Target, a DUF4649 domain-containing protein from Enterococcus (possibly a single domain): MLEIHYVKNGSKETAQYEDAKAFLASQYLEVPPFQDHYLVEEARLDGTVLELPEATIGGLFHFLTTQTK

Starting antibody Fv: VH: QVQLVQSGAEVKETGESLNISCKVSGNSFTRYSISWVRQMPGNGLEWMGRINPRDLNTNYRPSFQGHVTISADKSTSTAYLQWRSLKASDTAMYYCARSYARYYSDGYSPGPLNIWGQGTMVTVSS VL: EIVMTQSPLTLPVTPGAPASISCRSSQSPPEEYAVILLDWYLQKPGQSPQLLIYLIDLRQSGVPDRFSGSGSGTDFTLKISRVEAEDVGVYYCMQNTDYPDFGQGTRLEIK

Structure prediction before any mutation:
């Protein structure tokens, strides 16, 4: 389970996805549920806090898709 | 409905320059990355490079860097693939394709190539 | 840059029979959390390529449910539960790491 604590227009919100793939798929929509610049306060994947180099929705997307070190 | 419409077939000679185009119809041009894909006669697909129309940043497969130039014009919603000097080995079908782009501070993450142009056949004779 | 190896390269199939195409990547993801960006494309005779499957197993809009994707790590499979004449063409897997890398293609033929 991916849990995302983010800020939308100054309001703190939480979203959940079954897995990281479900989140990525939601962002491939014509109108995705998140804008890339939304601040991510914390993201947890299967209970583990992700250490994001960039704490934004776009940064989370990039983190989850990076295949090389 | 979004469509990618490419310029027509080209018959050129070695050493000539060429600019082929890919016009994106429909919604915002700047939300998508545009890729160019080469298919040499009888062969498979080769991704050549892409451009992000928002900031005009390009990424090339290393083997194509310096051989072609990818560019875009936001005002006409058109991407371009350009050669300064054509070689006979440039004879191929060229496709443009788009993907959604997701942005972060240092760049963007493209999605799958979900819409393709009809192709531009380029024939280069010596 | 990675190498995507498809098998078989040519796949003759009787109409109505199932088909299976294999795709193998030369590189594993470095981290368990990294989502593999693995797509399948079909190029029908005389046409542009079209997206069939993305994110390993998600069907693009308009793609019949007889197409399915699966796999993990370095091994991926496209299956067609019942091949129809309209399915003839060349199937490509593609993995997007640093750059999109296509497999060499599998030509599906009706025998």
């Amino acid at each position: 389970m991916l849990e995302i604590h983010y800020v939308k227009n100054g309001s703190k919100e939480t979203a959940q996805y079954e897995d990281a793939k479900a989140f990525l798929a939601s962002q491939y929509l014509e109108v995705p549920p998140f804008q890339d610049h939304y601040l991510v306060e914390e993201a947890r994947l299967d209970g583990t806090v992700l250490e994001l180099p960039e704490a934004t929705i776009g940064g989370l997307f990039h983190f989850l898709t990076t295949q090389t070190k | 409905q979004v469509q990618l419409v490419q310029s027509g077939a080209e018959v050129k000679e070695t050493g000539e320059s060429l600019n082929i185009s890919c016009k994106v119809s429909g919604n915002s041009f700047t939300r998508y990355s545009i890729s160019w894909v080469r298919q040499m006669p009888g062969n498979g697909l080769e991704w050549m490079g892409r451009i992000n129309p928002r900031d005009l940043n390009t990424n090339y497969r290393p083997s194509f860097q310096g051989h072609v130039t990818i560019s875009a014009d936001k005002s006409t919603s058109t991407a371009y693939l350009q050669w300064r000097s054509l070689k006979a080995s440039d004879t191929a079908m060229y496709y443009c394709a788009r993907s959604y782009a997701r942005y972060y501070s240092d760049g963007y993450s493209p999605g799958p190539l979900n819409i393709w142009g009809q192709g531009t056949m380029v024939t280069v004779s010596s | 840059e990675i190498v995507m190896t498809q098998s078989p390269l040519t796949l003759p199939v009787t109409p109505g029979a199932p088909a299976s195409i294999s795709c193998r990547s030369s590189q594993s993801p470095p981290e368990e959390y990294a989502v593999i960006l693995l797509d399948w494309y079909l190029q029908k005779p005389g046409q542009s390529p079209q997206l069939l499957i993305y994110l390993i197993d998600l069907r693009q809009s308009g793609v019949p449910d007889r197409f399915s994707g699966s796999g993990s790590g370095t091994d991926f499979t496209l299956k067609i539960s019942r091949v129809e004449a309209e399915d003839v063409g060349v199937y490509y897997c593609m993995q997007n790491t640093d750059y999109p890398d296509f497999g060499q293609g599998t030509r599906l033929e009706i025998k």

The site comprised two largely helical stretches of the target, A20 to Y28 and G58 to T65, together with loop residues including E30, D36, E54 and T66 to T68. Numbering is sequential along each chain, and residues given without a heavy-chain or light-chain label belong to the target. All structures and binding outcomes were predicted rather than measured. Each variant was compared with the baseline, the best design up to that point.

## Variant 1

In terms of binding, light-chain E31N, Y33F and Q60E presumably left the binder on par with the baseline, which was retained. Light-chain F33 in CDR-L1 extended the tyrosine's contact with F63 to L45, T48 and L50, a mostly nonpolar patch. Light-chain N31 only grazed T66, and light-chain position 60 stayed out of contact. The broader packing brought no evident net gain.

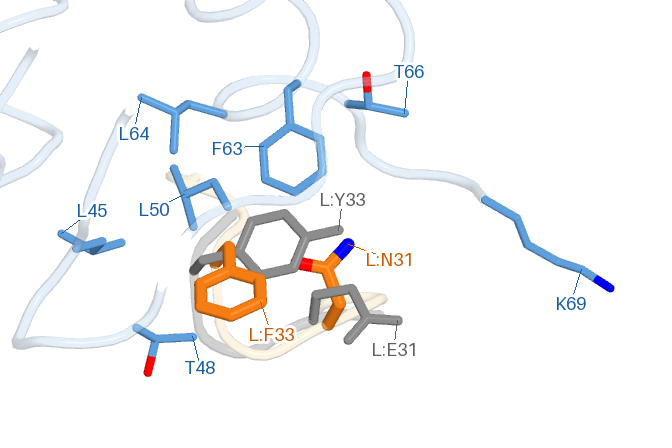
Light-chain Y33F and E31N near target L45, L50, F63 and T66, with old side chains gray, new ones orange and target residues blue. Each close-up shows one of several predicted models, with close polar atoms joined by dashes; the text counts only contacts that most of the models share.

## Variant 2

Following heavy-chain R102I and Y103F and light-chain E31N, the binder was predicted to bind more tightly, and it became the baseline. In CDR-H3, heavy-chain R102 had lain against Q27, D36 and F61, whereas isoleucine rested on Y28 and F61, aromatic rings that plausibly suited a compact hydrocarbon. Heavy-chain F103 kept the backbone hydrogen bond to D36 and added packing there. Light-chain position 31 still made no steady contact. Elsewhere, heavy-chain R31 gained a salt bridge with D36.

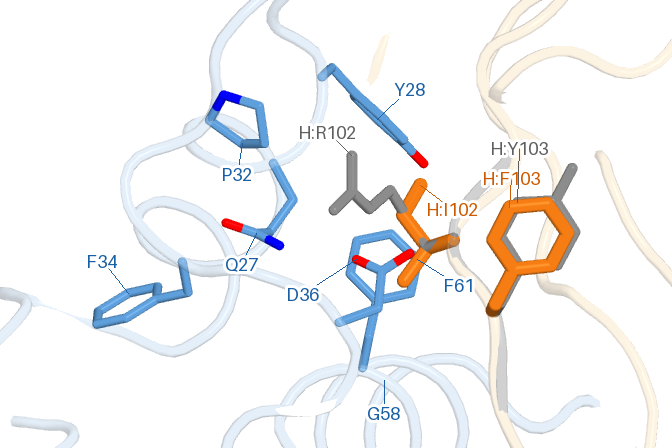
Heavy-chain R102I and Y103F near target Q27, Y28, D36 and F61.

## Variant 3

Heavy-chain R31I, Y100S and Y104R amounted to a predicted setback and were discarded. Heavy-chain I31 lost the arginine's contacts with Q27, P32 and D36. Heavy-chain S100 only brushed Y28, where tyrosine had covered Y28, L29 and E30. Heavy-chain R104 left H62 for F61 and a salt bridge with D36, apparently too little compensation.

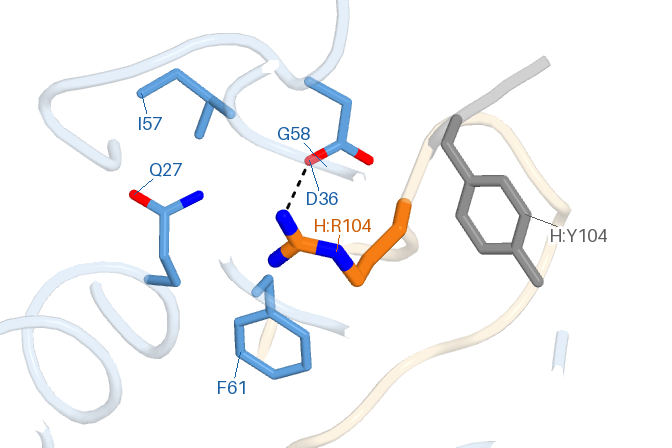
Heavy-chain Y104R near target D36 and F61, with the old binder laid onto the new pose.

## Variant 4

Heavy-chain S109G with light-chain P30R and L37Y presumably made binding far inferior to the baseline, and none was kept. Glycine removed the hydrogen bond from heavy-chain S109 to H62 and most of its contact with F61. The bulkier light-chain Y37 lay on Y28 instead of T65. These changes may have outweighed the gains of light-chain R30, which kept the proline's T66 contact, reached Q67 and hydrogen-bonded to the T65 backbone.

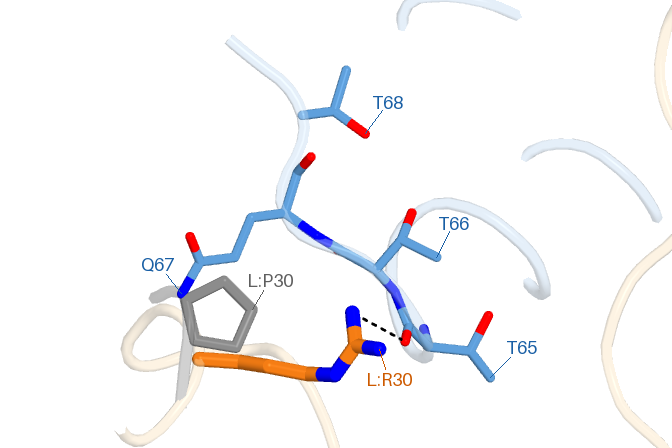
Light-chain P30R near target T65, T66 and Q67.

## Variant 5

After heavy-chain Y100L and S105W and light-chain L55E, predicted binding was much weaker, so the baseline stood. Heavy-chain W105 lay against E54, G58 and H62 but lost both of the serine's hydrogen bonds to E54, while heavy-chain L100 retained only Y28. In CDR-L2, light-chain E55 hydrogen-bonded to the A25 backbone but gave up Y28, placing a charge on a surface that probably preferred leucine. The pose also shifted.

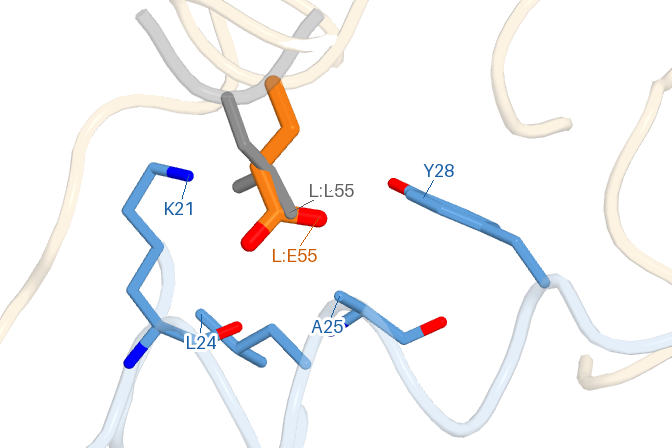
Light-chain L55E near target K21, L24, A25 and Y28.

## Variant 6

The computed result for light-chain L55M, D57S and T97M was a setback, and they were dropped. Light-chain M55 preserved the leucine's packing and added a backbone hydrogen bond to K21. Light-chain M97 exchanged a marginal Q67 contact for packing on T66. The likeliest cost was light-chain S57, which reduced a salt bridge with K21 to a neutral hydrogen bond.

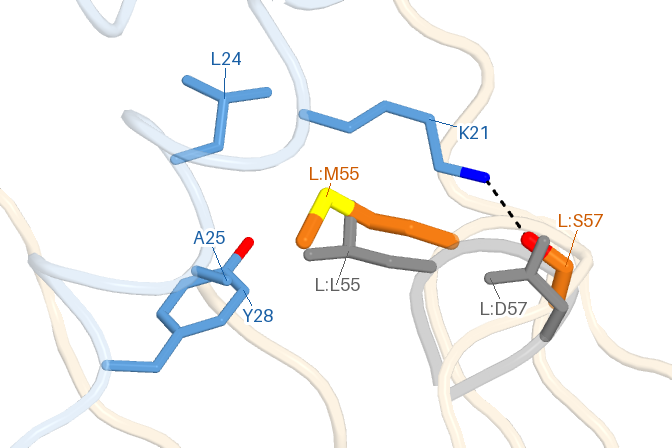
Light-chain L55M and D57S near target K21, L24, A25 and Y28.

## Variant 7

With heavy-chain F103V and P112V and light-chain L37D, the binder was presumably far inferior to the baseline and was set aside. The two valines preserved their predecessors' contacts, with D36 and Y28 respectively. Light-chain D37, however, lost the leucine's packing on T65 and only skimmed Y28 and T66. A carboxylate without a positive partner may have been costly there, as may losing the proline's rigidity in CDR-H3.

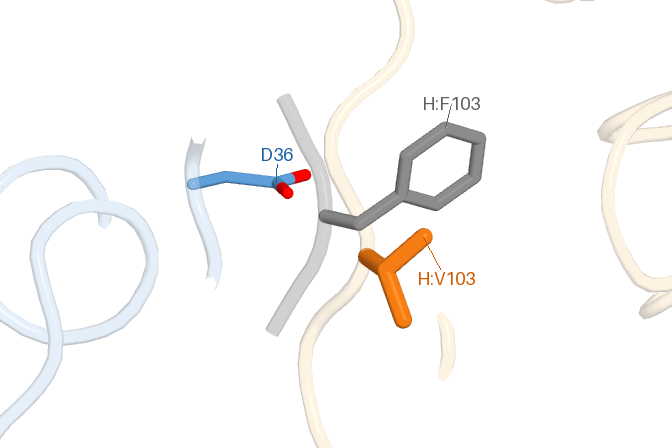
Heavy-chain F103V beside target D36.

## Variant 8

Following heavy-chain S28D, Y100W and D106I, the binder was expected to bind less tightly, leaving the baseline unchanged. Despite its size, heavy-chain W100 kept only Y28, losing L29 and E30. Heavy-chain D28 lost the serine's faint E30 contact, and heavy-chain I106 moved from the edge of E54 to graze H62, Q67 and K69. The pose shifted, gaining backbone hydrogen bonds to K69 but breaking salt bridges with E30 and D36.

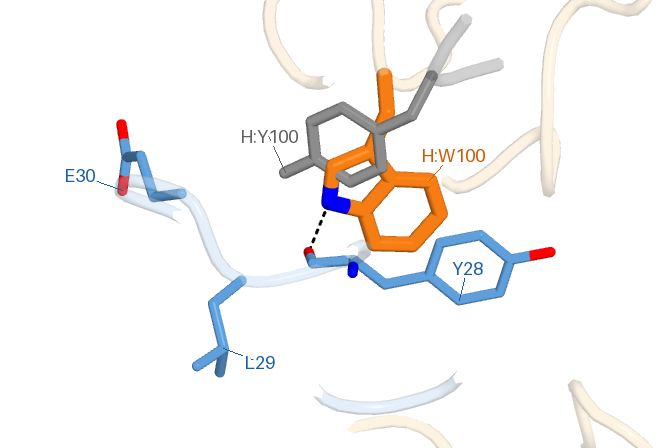
Heavy-chain Y100W near target Y28, L29 and E30.

## Variant 9

Heavy-chain F103D and G111D with light-chain T97E produced a large predicted setback and were rejected. Heavy-chain D103 kept its backbone bond to D36 but brought like charges together, probably causing repulsion. Heavy-chain D111 pressed on Y28, which glycine had scarcely reached, and light-chain E97 moved from near Q67 onto T66. Heavy-chain I102 lost Y28, and heavy-chain S105 lost its bonds to E54.

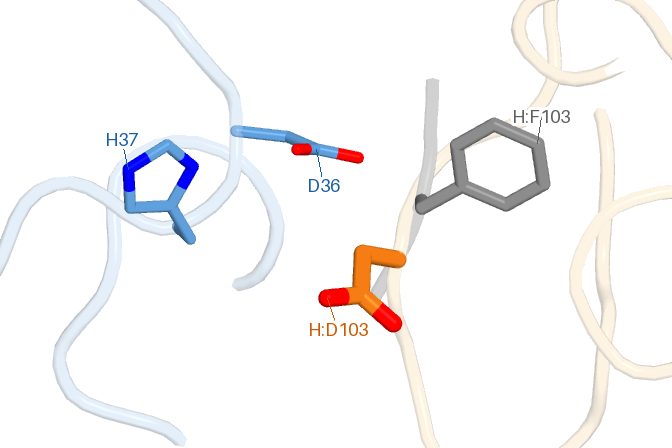
Heavy-chain F103D near target D36 and H37.

## Variant 10

Heavy-chain Y32F, R98L and A101F presumably left binding far below that of the baseline, which remained in place. Heavy-chain position 32 made no steady contact before or after, and heavy-chain position 101 stayed at the fringe of D36. Heavy-chain L98 could not replace the arginine's salt bridge with E30, the most direct explanation, although heavy-chain Y100 also slipped off Y28 and L29.

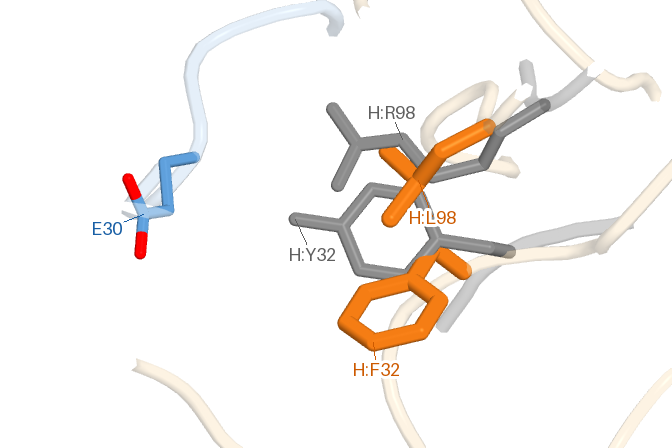
Heavy-chain R98L and Y32F near target E30.

## Variant 11

After heavy-chain Y104W and light-chain Q27L and D98R, the binder was predicted to bind about as tightly as the baseline, which was kept. Heavy-chain W104 retained the tyrosine's H62 contact and spread onto E54, G58 and T68. Light-chain position 27 stayed clear of the target, and light-chain position 98 remained marginal near Q67 despite its reversed charge. These positions appeared tolerant.

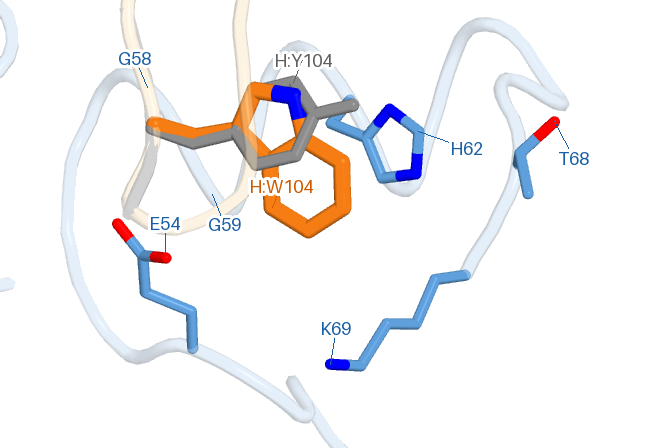
Heavy-chain Y104W near target E54, G58, H62 and T68.

## Variant 12

For heavy-chain D106G and P112W and light-chain T97G, the prediction was a setback, and they were not retained. The glycines kept the faint contacts with E54 and Q67, respectively. Heavy-chain W112 rested on Y28 as proline had, but light-chain Y54 and L55 both lost that ring, suggesting that the large indole had crowded them away.

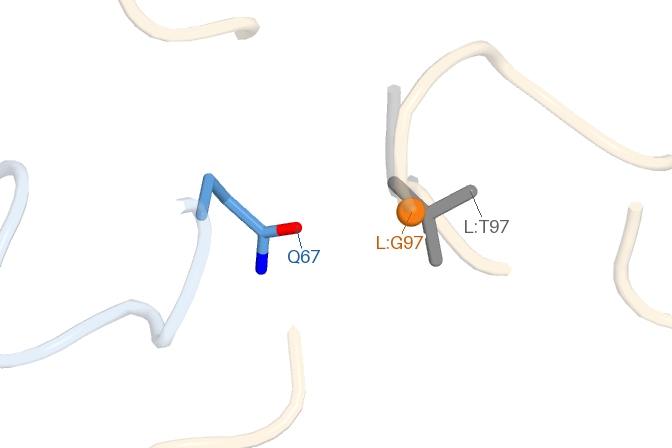
Light-chain T97G beside target Q67.

## Variant 13

Heavy-chain Y100R with light-chain P29L and Y33F presumably made binding superior to the baseline, and all were carried forward. Light-chain L29 reached Q67, where proline had made no steady contact, and light-chain F33 added T48 to the tyrosine's L45, L50 and F63. Heavy-chain R100 gave up the tyrosine's packing and hydrogen bond, only skimming Q27, Y28, L29 and P32. The contacts did not clearly explain the gain, especially as light-chain Y33F had already appeared in a neutral variant.

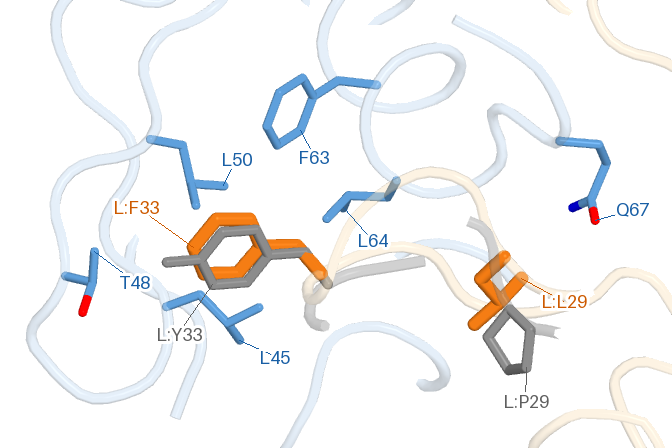
Light-chain Y33F and P29L near target L45, L50, F63 and Q67.

## Variant 14

Following heavy-chain S109D and light-chain P30L and I56N, the binder was predicted to bind more tightly and became the baseline. Heavy-chain S109 had by then contacted only F61. Aspartate added packing and a hydrogen bond with H62, plausibly because a carboxylate is a good acceptor for histidine. Light-chain L30 traded Q67 for a faint T68 contact, and light-chain position 56 remained out of contact. Nearby, light-chain N31 gained a hydrogen bond to the L64 backbone as light-chain V35 lost one.

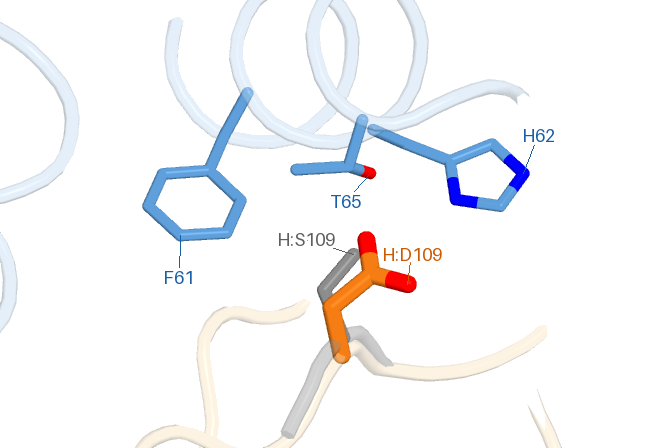
Heavy-chain S109D near target F61, H62 and T65.

## Variant 15

Heavy-chain I102F and F103Y with light-chain F33Y gave a predicted setback and were discarded. Heavy-chain F102 added Q27 to Y28 and F61, but heavy-chain R100 lost Y28, perhaps through crowding. Heavy-chain Y103 still lay against D36 but without its backbone hydrogen bond. Light-chain Y33 kept the phenylalanine's contacts with L45, F63 and L64.

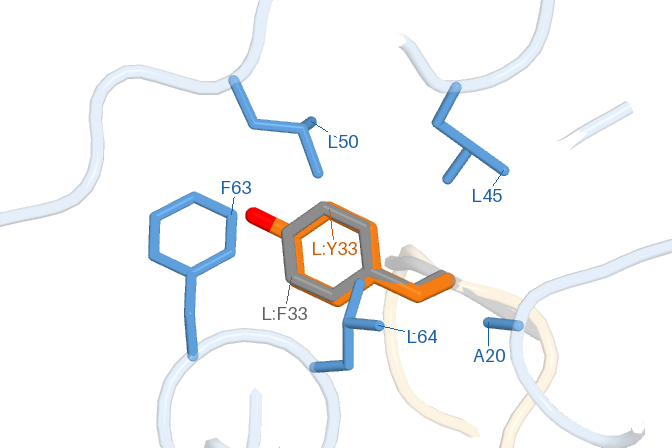
Light-chain F33Y near target L45, F63 and L64.

## The resulting design

The best design was variant 14: VH: QVQLVQSGAEVKETGESLNISCKVSGNSFTRYSISWVRQMPGNGLEWMGRINPRDLNTNYRPSFQGHVTISADKSTSTAYLQWRSLKASDTAMYYCARSRAIFYSDGYDPGPLNIWGQGTMVTVSS VL: EIVMTQSPLTLPVTPGAPASISCRSSQSLLNEFAVILLDWYLQKPGQSPQLLIYLNDLRQSGVPDRFSGSGSGTDFTLKISRVEAEDVGVYYCMQNTDYPDFGQGTRLEIK

It carried heavy-chain Y100R, R102I, Y103F and S109D and light-chain P29L, P30L, E31N, Y33F and I56N. Its predicted binding was far better than that of the starting design, and its interface was modelled confidently. In this model, heavy-chain R100 packed on Y28, hydrogen-bonded to the Q27 backbone and formed a salt bridge with D36.

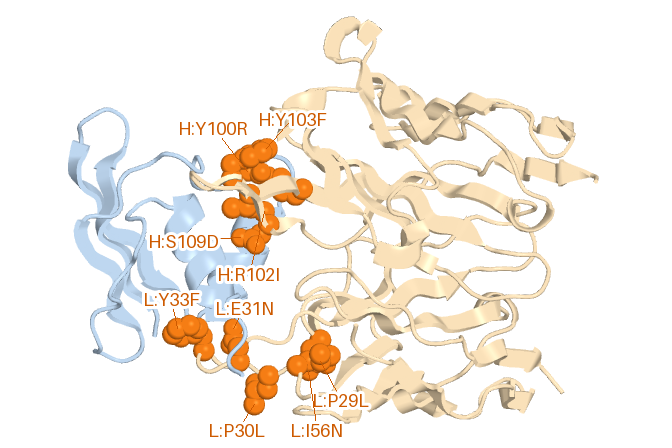
The final complex, with the target pale blue, the binder pale orange and side chains differing from the start as orange spheres.

## What the target favored

Because replacements were always made in groups, individual preferences remained inferences. The predictions favored closely fitted packing around Y28 and F61, supplied by heavy-chain I102 and P112 and light-chain Y54 and L55. They also favored an aromatic residue at light-chain position 33 against L45, F63 and L64, and leucine at light-chain position 37 against T65.

Around this core, the preferred designs matched the target's charges, with heavy-chain R98 at E30, heavy-chain R100 at D36 and light-chain D57 at K21. Heavy-chain F103 bonded to D36 through its backbone, while small polar residues, heavy-chain S105 and D109, hydrogen-bonded to E54 and H62. Either tyrosine or tryptophan seemed acceptable at heavy-chain position 104.

The predictions argued against an acid beside D36, acids in place of light-chain L37 or L55, extra bulk at heavy-chain positions 105 and 112, and removal of the salt bridges with E30 or K21.